# Fitting a helical minibinder to a head decoration protein

How does a binder grip a surface that offers so few large side chains? This site on the head decoration protein is rich in alanine, glycine and proline, spread over strands and loops, with some larger hydrophobic residues and a few charges among them. A partner must cover that nonpolar surface while accommodating the charges and the polar backbone of the loops.

Target sequence: MLEQTEYTPDELFISAPVTARATIKTGVSFPARTPLMADATDAATLVEWDGTPGKAIAISARDVTNTGSDQESTVYLQGGFRIGFVNWPDAVTTNKQKRAAFLGSPVFVDDEY

Starting binder: SLEERREEVIERLRRVYDRYAARPDPSPIVVNWLANMIESLSNEDDEDILELLLPVAEEFIRIVEAELAQ

Modelled complex:
Amino acid sequence: MLEQTEYTPDELFISAPVTARATIKTGVSFPARTPLMADATDAATLVEWDGTPGKAIAISARDVTNTGSDQESTVYLQGGFRIGFVNWPDAVTTNKQKRAAFLGSPVFVDDEY
Amino acid sequence: SLEERREEVIERLRRVYDRYAARPDPSPIVVNWLANMIESLSNEDDEDILELLLPVAEEFIRIVEAELAQ
């Protein structure tokens, strides 16, 4: 069964996002709408957000499949996003945790705007 | 104190921002994040949020400082 029949950009975005091309570190695969954080050794290279509050700095705009090397992909760098349409890590289950992900960044998430 | 730590981290962020942004090809992701964190720490009144953000900022500063030292 296909599980993505009702997604549109208007349902994800609270406000118009700003996008950028970003380097994604080798060794990871994730779908679009995944929170991302800076790599521990290169702040300009992105990896999946590990669930630490305040460390998320972007959201993936495309599916990323590991190619065995660093690759470029489109990310959302700024904007407001509806909590229910972001692909949160399984361990992150409450709206408090989800809102805390992007504290300190120009990305925000909310359900009630 | 928490206030002293906040001011110290903001000052480190400003120094790192100035150095990083002066590079010939600075990452817009890094510049954008540094500028926003400075603003957020400067304006945040909730001590629980400050306690959460300060270690995040300190780690990011260390990563960028290491890159600048190369």
């Amino acid at each position: 069964m296909l599980e993505q029949t009702e997604y549109t950009p208007d349902e994800l975005f609270i406000s118009a996002p700003v996008t950028a091309r970003a380097t994604i570190k080798t060794g990871v695969s994730f779908p679009a709408r995944t929170p991302l954080m800076a790599d521990a050794t290169d702040a300009a290279t992105l990896v999946e957000w590990d669930g630490t509050p305040g460390k998320a700095i972007a959201i993936s705009a495309r599916d990323v499949t590991n190619t065995g090397s660093d690759q470029e992909s489109t990310v959302y760098l700024q904007g407001g996003f509806r909590i229910g349409f972001v692909n949160w890590p399984d361990a992150v289950t409450t709206n408090k945790q989800k809102r805390a992900a992007f504290l300190g960044s120009p990305v925000f998430v909310d359900d009630e705007y | 104190s928490l206030e002293e730590r906040r001011e110290e981290v903001i000052e480190r962020l400003r120094r790192v921002y100035d150095r990083y942004a002066a590079r010939p090809d600075p990452s817009p992701i890094v510049v954008n994040w540094l500028a926003n964190m400075i603003e957020s720490l400067s304006n945040e009144d909730d001590e629980d949020i400050l306690e959460l953000l300060l270690p995040v900022a300190e780690e990011f500063i260390r990563i960028v400082e290491a890159e600048l030292a190369q």

The 70-residue binder meets the target mainly through its second and third helices. Every structure and every outcome described here is a computational prediction, not a measurement. Each design makes one swap in the binder and is compared with the parent sequence, the best one up to that point.

## 1. P28I

P28I is predicted to boost binding. The proline in helix 2 only grazes target L77, and isoleucine brushes both L77 and A20. Such light contacts explain little, though a little extra hydrophobic cover may help. I28 enters the parent sequence.

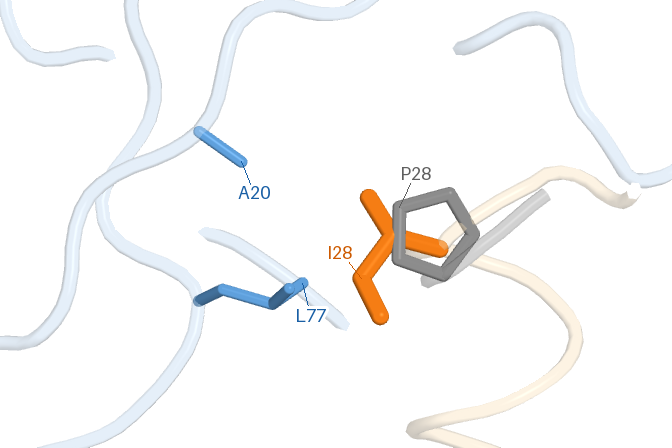
P28I beside target A20 and L77, with the old side chain in gray, the new one in orange and target residues in blue. Dashes in these pictures mark polar contacts in a single prediction; some don't hold up in repeat predictions, and the text doesn't count them.

## 2. V30E

With V30E, the modelled interface deteriorates sharply. The helix 2 valine rests on target A43 and A44, whereas the glutamate variant yields no reliable bound arrangement to inspect. A carboxylate is presumably a poor match for two methyl groups, especially with target D42 next door. Valine stays.

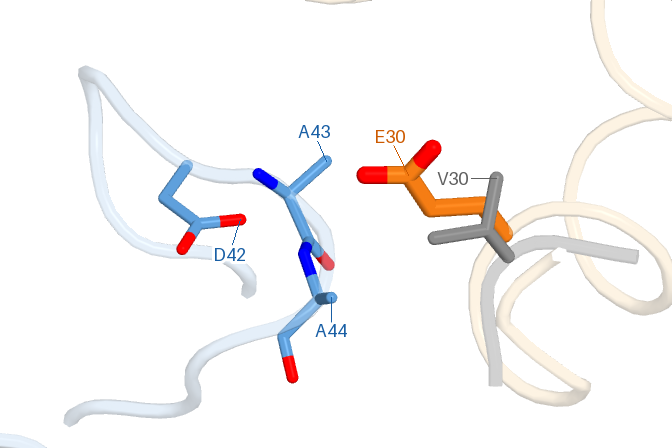
V30E with target D42, A43 and A44.

## 3. W33L

W33L is predicted to diminish binding. Leucine still reaches target I57 from helix 2, as tryptophan does, but binder N32 loses its packing on target L77, and binder I63 loses target T41 and D42. The broad indole may help seat both helices, and it is retained.

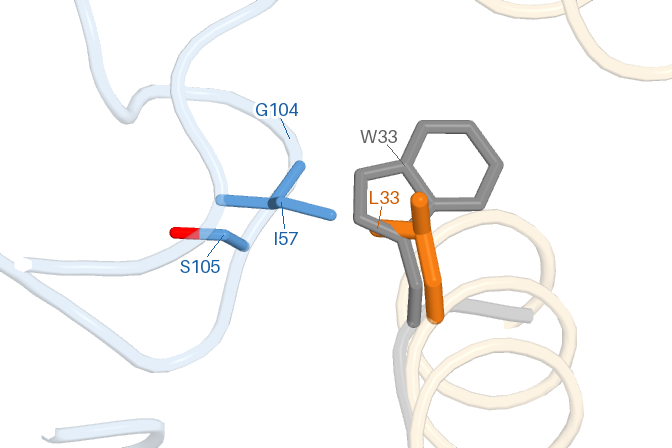
W33L with target I57, G104 and S105.

## 4. M37F

The modelled interface also deteriorates with M37F. Either side chain lies against target G104, but with phenylalanine, binder N36 no longer packs on target S105, nor binder I63 on target D42. A flexible methionine probably follows this loop more easily than a rigid ring, so helix 2 keeps M37.

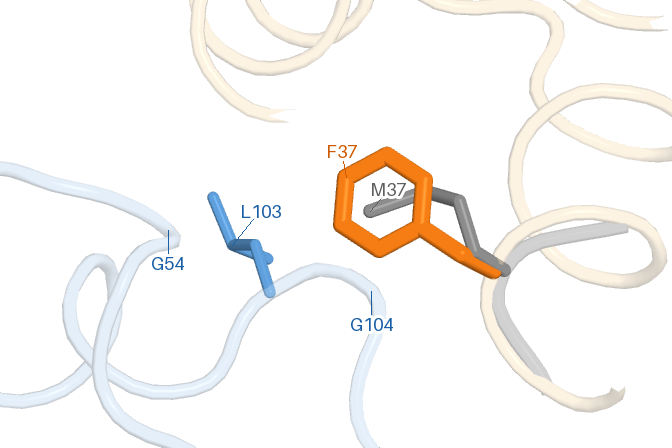
M37F with target G54, L103 and G104.

## 5. F60L

F60L leaves predicted binding essentially unchanged. The phenylalanine in helix 3 covers target A38 and A43, while leucine only skims A43. Binder W33 picks up the contact with A38, which may compensate. With nothing gained, the parent sequence keeps F60.

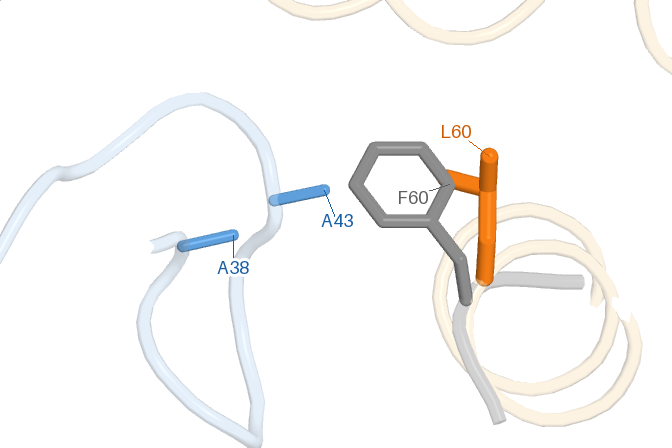
F60L with target A38 and A43.

## 6. L52K

Predicted binding diminishes with L52K. From helix 3, leucine contacts target P53 and L103. Lysine holds only L103, and binder N36 slips off target S105. A charged side chain seems less suited to this nonpolar patch, and the swap is dropped.

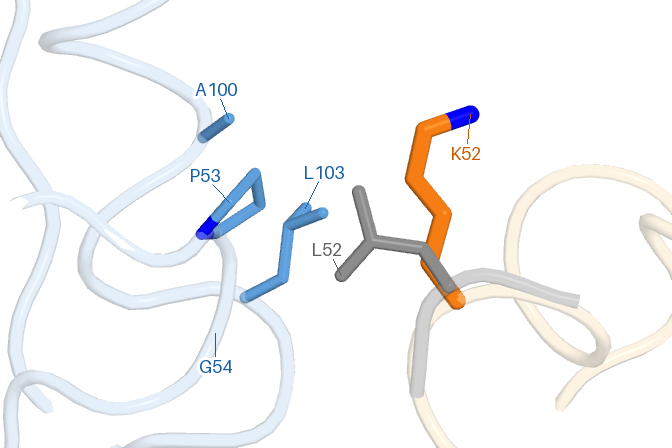
L52K with target P53, G54, A100 and L103.

## 7. I63L

After I63L, the modelled interface is about as good as before. Isoleucine in helix 3 lies along the target loop from A40 to A43. Leucine preserves that packing except at D42, while binder E67 loses its hydrogen bond to the target A43 backbone. Either isomer appears adequate, and I63 remains.

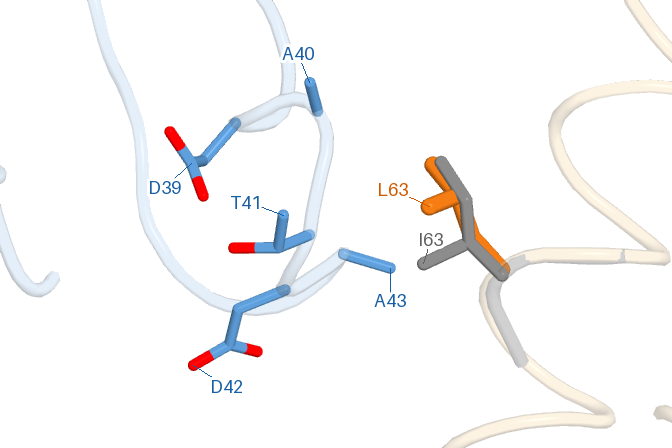
I63L with target D39, A40, T41, D42 and A43.

## 8. N36S

N36S is predicted to boost binding substantially. In the parent sequence, this helix 2 asparagine packs on target S105 and P106 but lacks the hydrogen bonds it made in the starting model. Serine keeps the packing and bonds to the backbone of target G104 and S105. Binder W33 now reaches S105 too, and binder M37 forms a backbone-to-backbone hydrogen bond with G104, although binder L52 lets go of target L103.

The likely explanation is that a shorter polar side chain lets the helix settle closer to the loop. S36 joins I28 in the parent sequence.

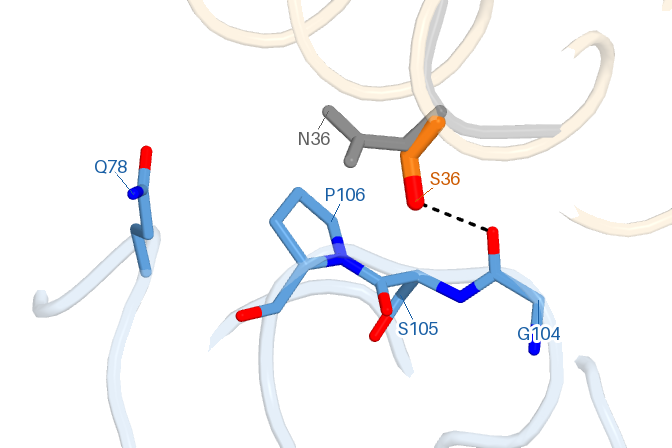
N36S with target Q78, G104, S105 and P106.

## 9. I29F

I29F greatly diminishes predicted binding. Isoleucine in helix 2 sits on target A22 and L77, and phenylalanine spreads further, onto A20, R21 and V75. Binder I28 also gains packing on L77, while binder I63 loses target T41. Broader contact is no guarantee of a better fit: the ring may wedge the binder away from its preferred position. I29 is kept.

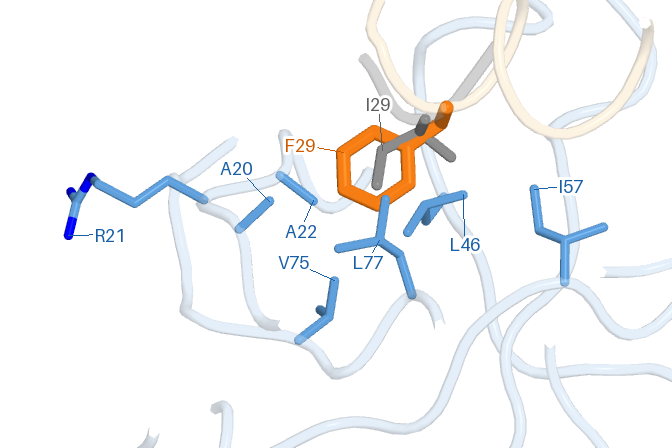
I29F with target A20, R21, A22, L46, I57, V75 and L77.

## 10. V56W

The modelled interface deteriorates markedly with V56W. Valine in helix 3 lies against target G54 and K55. Tryptophan keeps K55 and trades packing on G54 for a hydrogen bond to its backbone. On helix 2, I28 gains packing on target L77 and N32 bonds to target Q78, but W33 leaves target S105. These distant changes suggest that the bulky ring shifts the whole binder, and valine is retained.

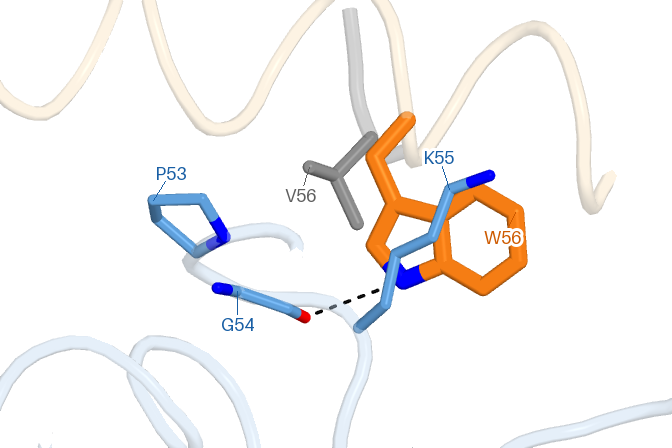
V56W with target P53, G54 and K55.

## 11. V64F

For V64F, the prediction is much diminished binding. Valine in helix 3 hardly reaches target A43, and phenylalanine packs against it. Binder L52 regains target L103, but binder L53 loses target G104 and binder I63 loses target D42. Filling the small gap with a ring may tilt the helix, so V64 stays.

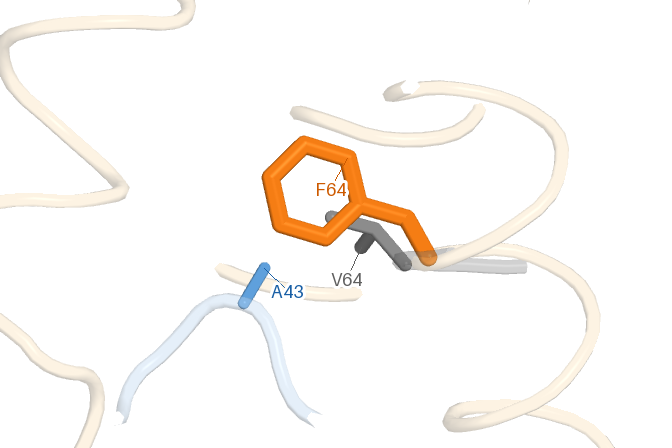
V64F with target A43.

## 12. F60Y

F60Y makes the modelled interface deteriorate. Tyrosine covers target A38 and A43 just as phenylalanine does, and binder L52 recovers target L103, so the contacts do not account for the loss. Since leucine is tolerated here, the cost may come from placing an unpaired hydroxyl in nonpolar surroundings. The swap is not carried forward.

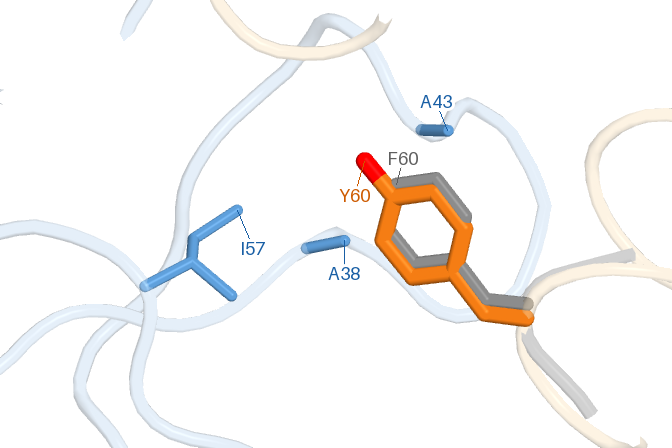
F60Y with target A38, A43 and I57.

## 13. E67Q

The modelled interface improves with E67Q. Near the end of helix 3, glutamate packs on target D42 and bonds to the A43 backbone, but brings two negative charges together. Glutamine preserves both interactions and adds a hydrogen bond to D42. Replacing a repulsive carboxylate with a similarly sized donor plausibly explains the gain. The parent sequence now carries I28, S36 and Q67.

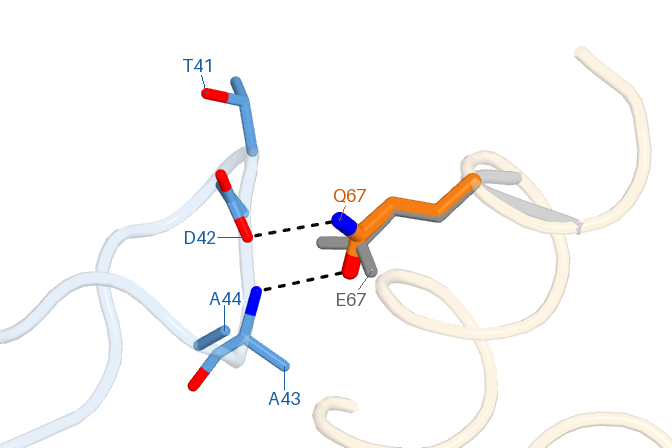
E67Q with target T41, D42, A43 and A44.

## 14. V30I

V30I is predicted to diminish binding severely. Isoleucine touches the same target residues as valine, A43 and A44, so the contacts offer no explanation. Glutamate and isoleucine are both longer than valine, which suggests a tight limit on size here, whatever the charge. V30 remains.

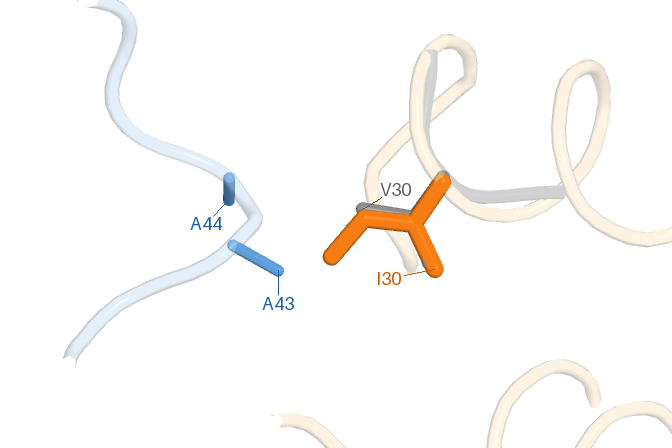
V30I with target A43 and A44.

## 15. S40T

Predicted binding holds roughly steady with S40T. Serine in helix 2 is only just within reach of target G104, and threonine packs against it. The added methyl group apparently fits without contributing much, and the parent sequence keeps serine.

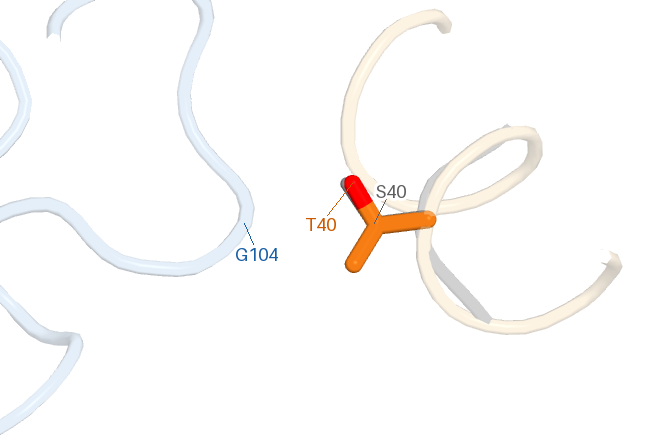
S40T with target G104.

## 16. V56N

With V56N, binding is predicted to diminish. Asparagine keeps valine's contact with target G54 and bonds to the P53 backbone, but gives up packing on K55. Binder L52 also regains target L103. As with tryptophan, a new backbone hydrogen bond does not seem to replace the fit of a compact hydrophobe, and valine stays.

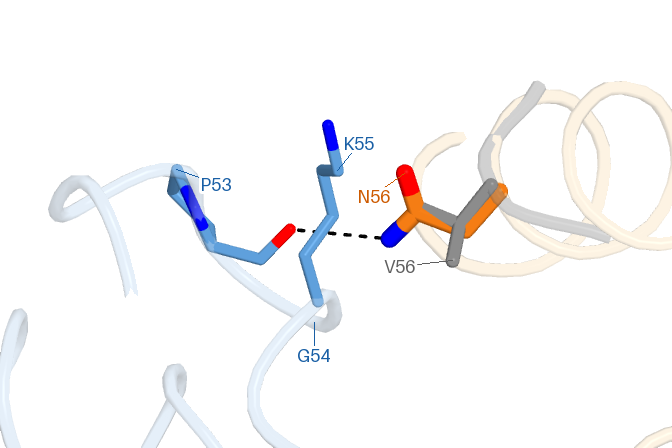
V56N with target P53, G54 and K55.

## The resulting binder

The best design is P28I+N36S+E67Q. Its modelled interface is confidently predicted and greatly improved over the starting one.

Final binder: SLEERREEVIERLRRVYDRYAARPDPSIIVVNWLASMIESLSNEDDEDILELLLPVAEEFIRIVEAQLAQ

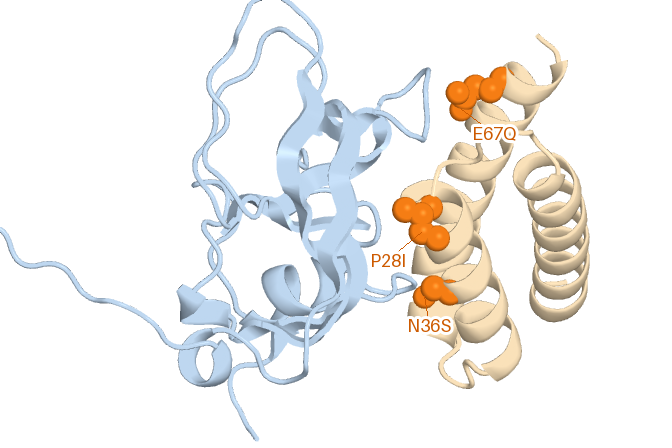
The final complex, with the target in pale blue, the binder in pale orange and the side chains that differ from the start as orange spheres.

## What this target wants

On binder helix 2, the predictions favor a small hydrogen-bonding serine at 36 against the backbone of target G104 and S105, supported by a flexible methionine at 37 and a broad tryptophan at 33 over target I57. They favor isoleucine at 28 and 29 beside the target's strands, and valine at 30 against target A43 and A44.

On helix 3, they favor leucine at 52 against target P53 and valine at 56 against target G54 and K55. Position 60 accepts phenylalanine or leucine near target A43, and position 63 accepts isoleucine or leucine along the same loop. Beside target D42, position 67 does better with a neutral amide than with an acid. Binder E59 forms a salt bridge with target K55 in both the starting and final models, though its contribution is untested.

The predictions argue against new aromatic rings at 29, 37, 56 and 64, longer side chains at 30, and polar or charged replacements at 52, 56 and 60. Overall, they favor side chains that let both helices lie close to the target, with polar groups placed where they find a partner without sacrificing packing.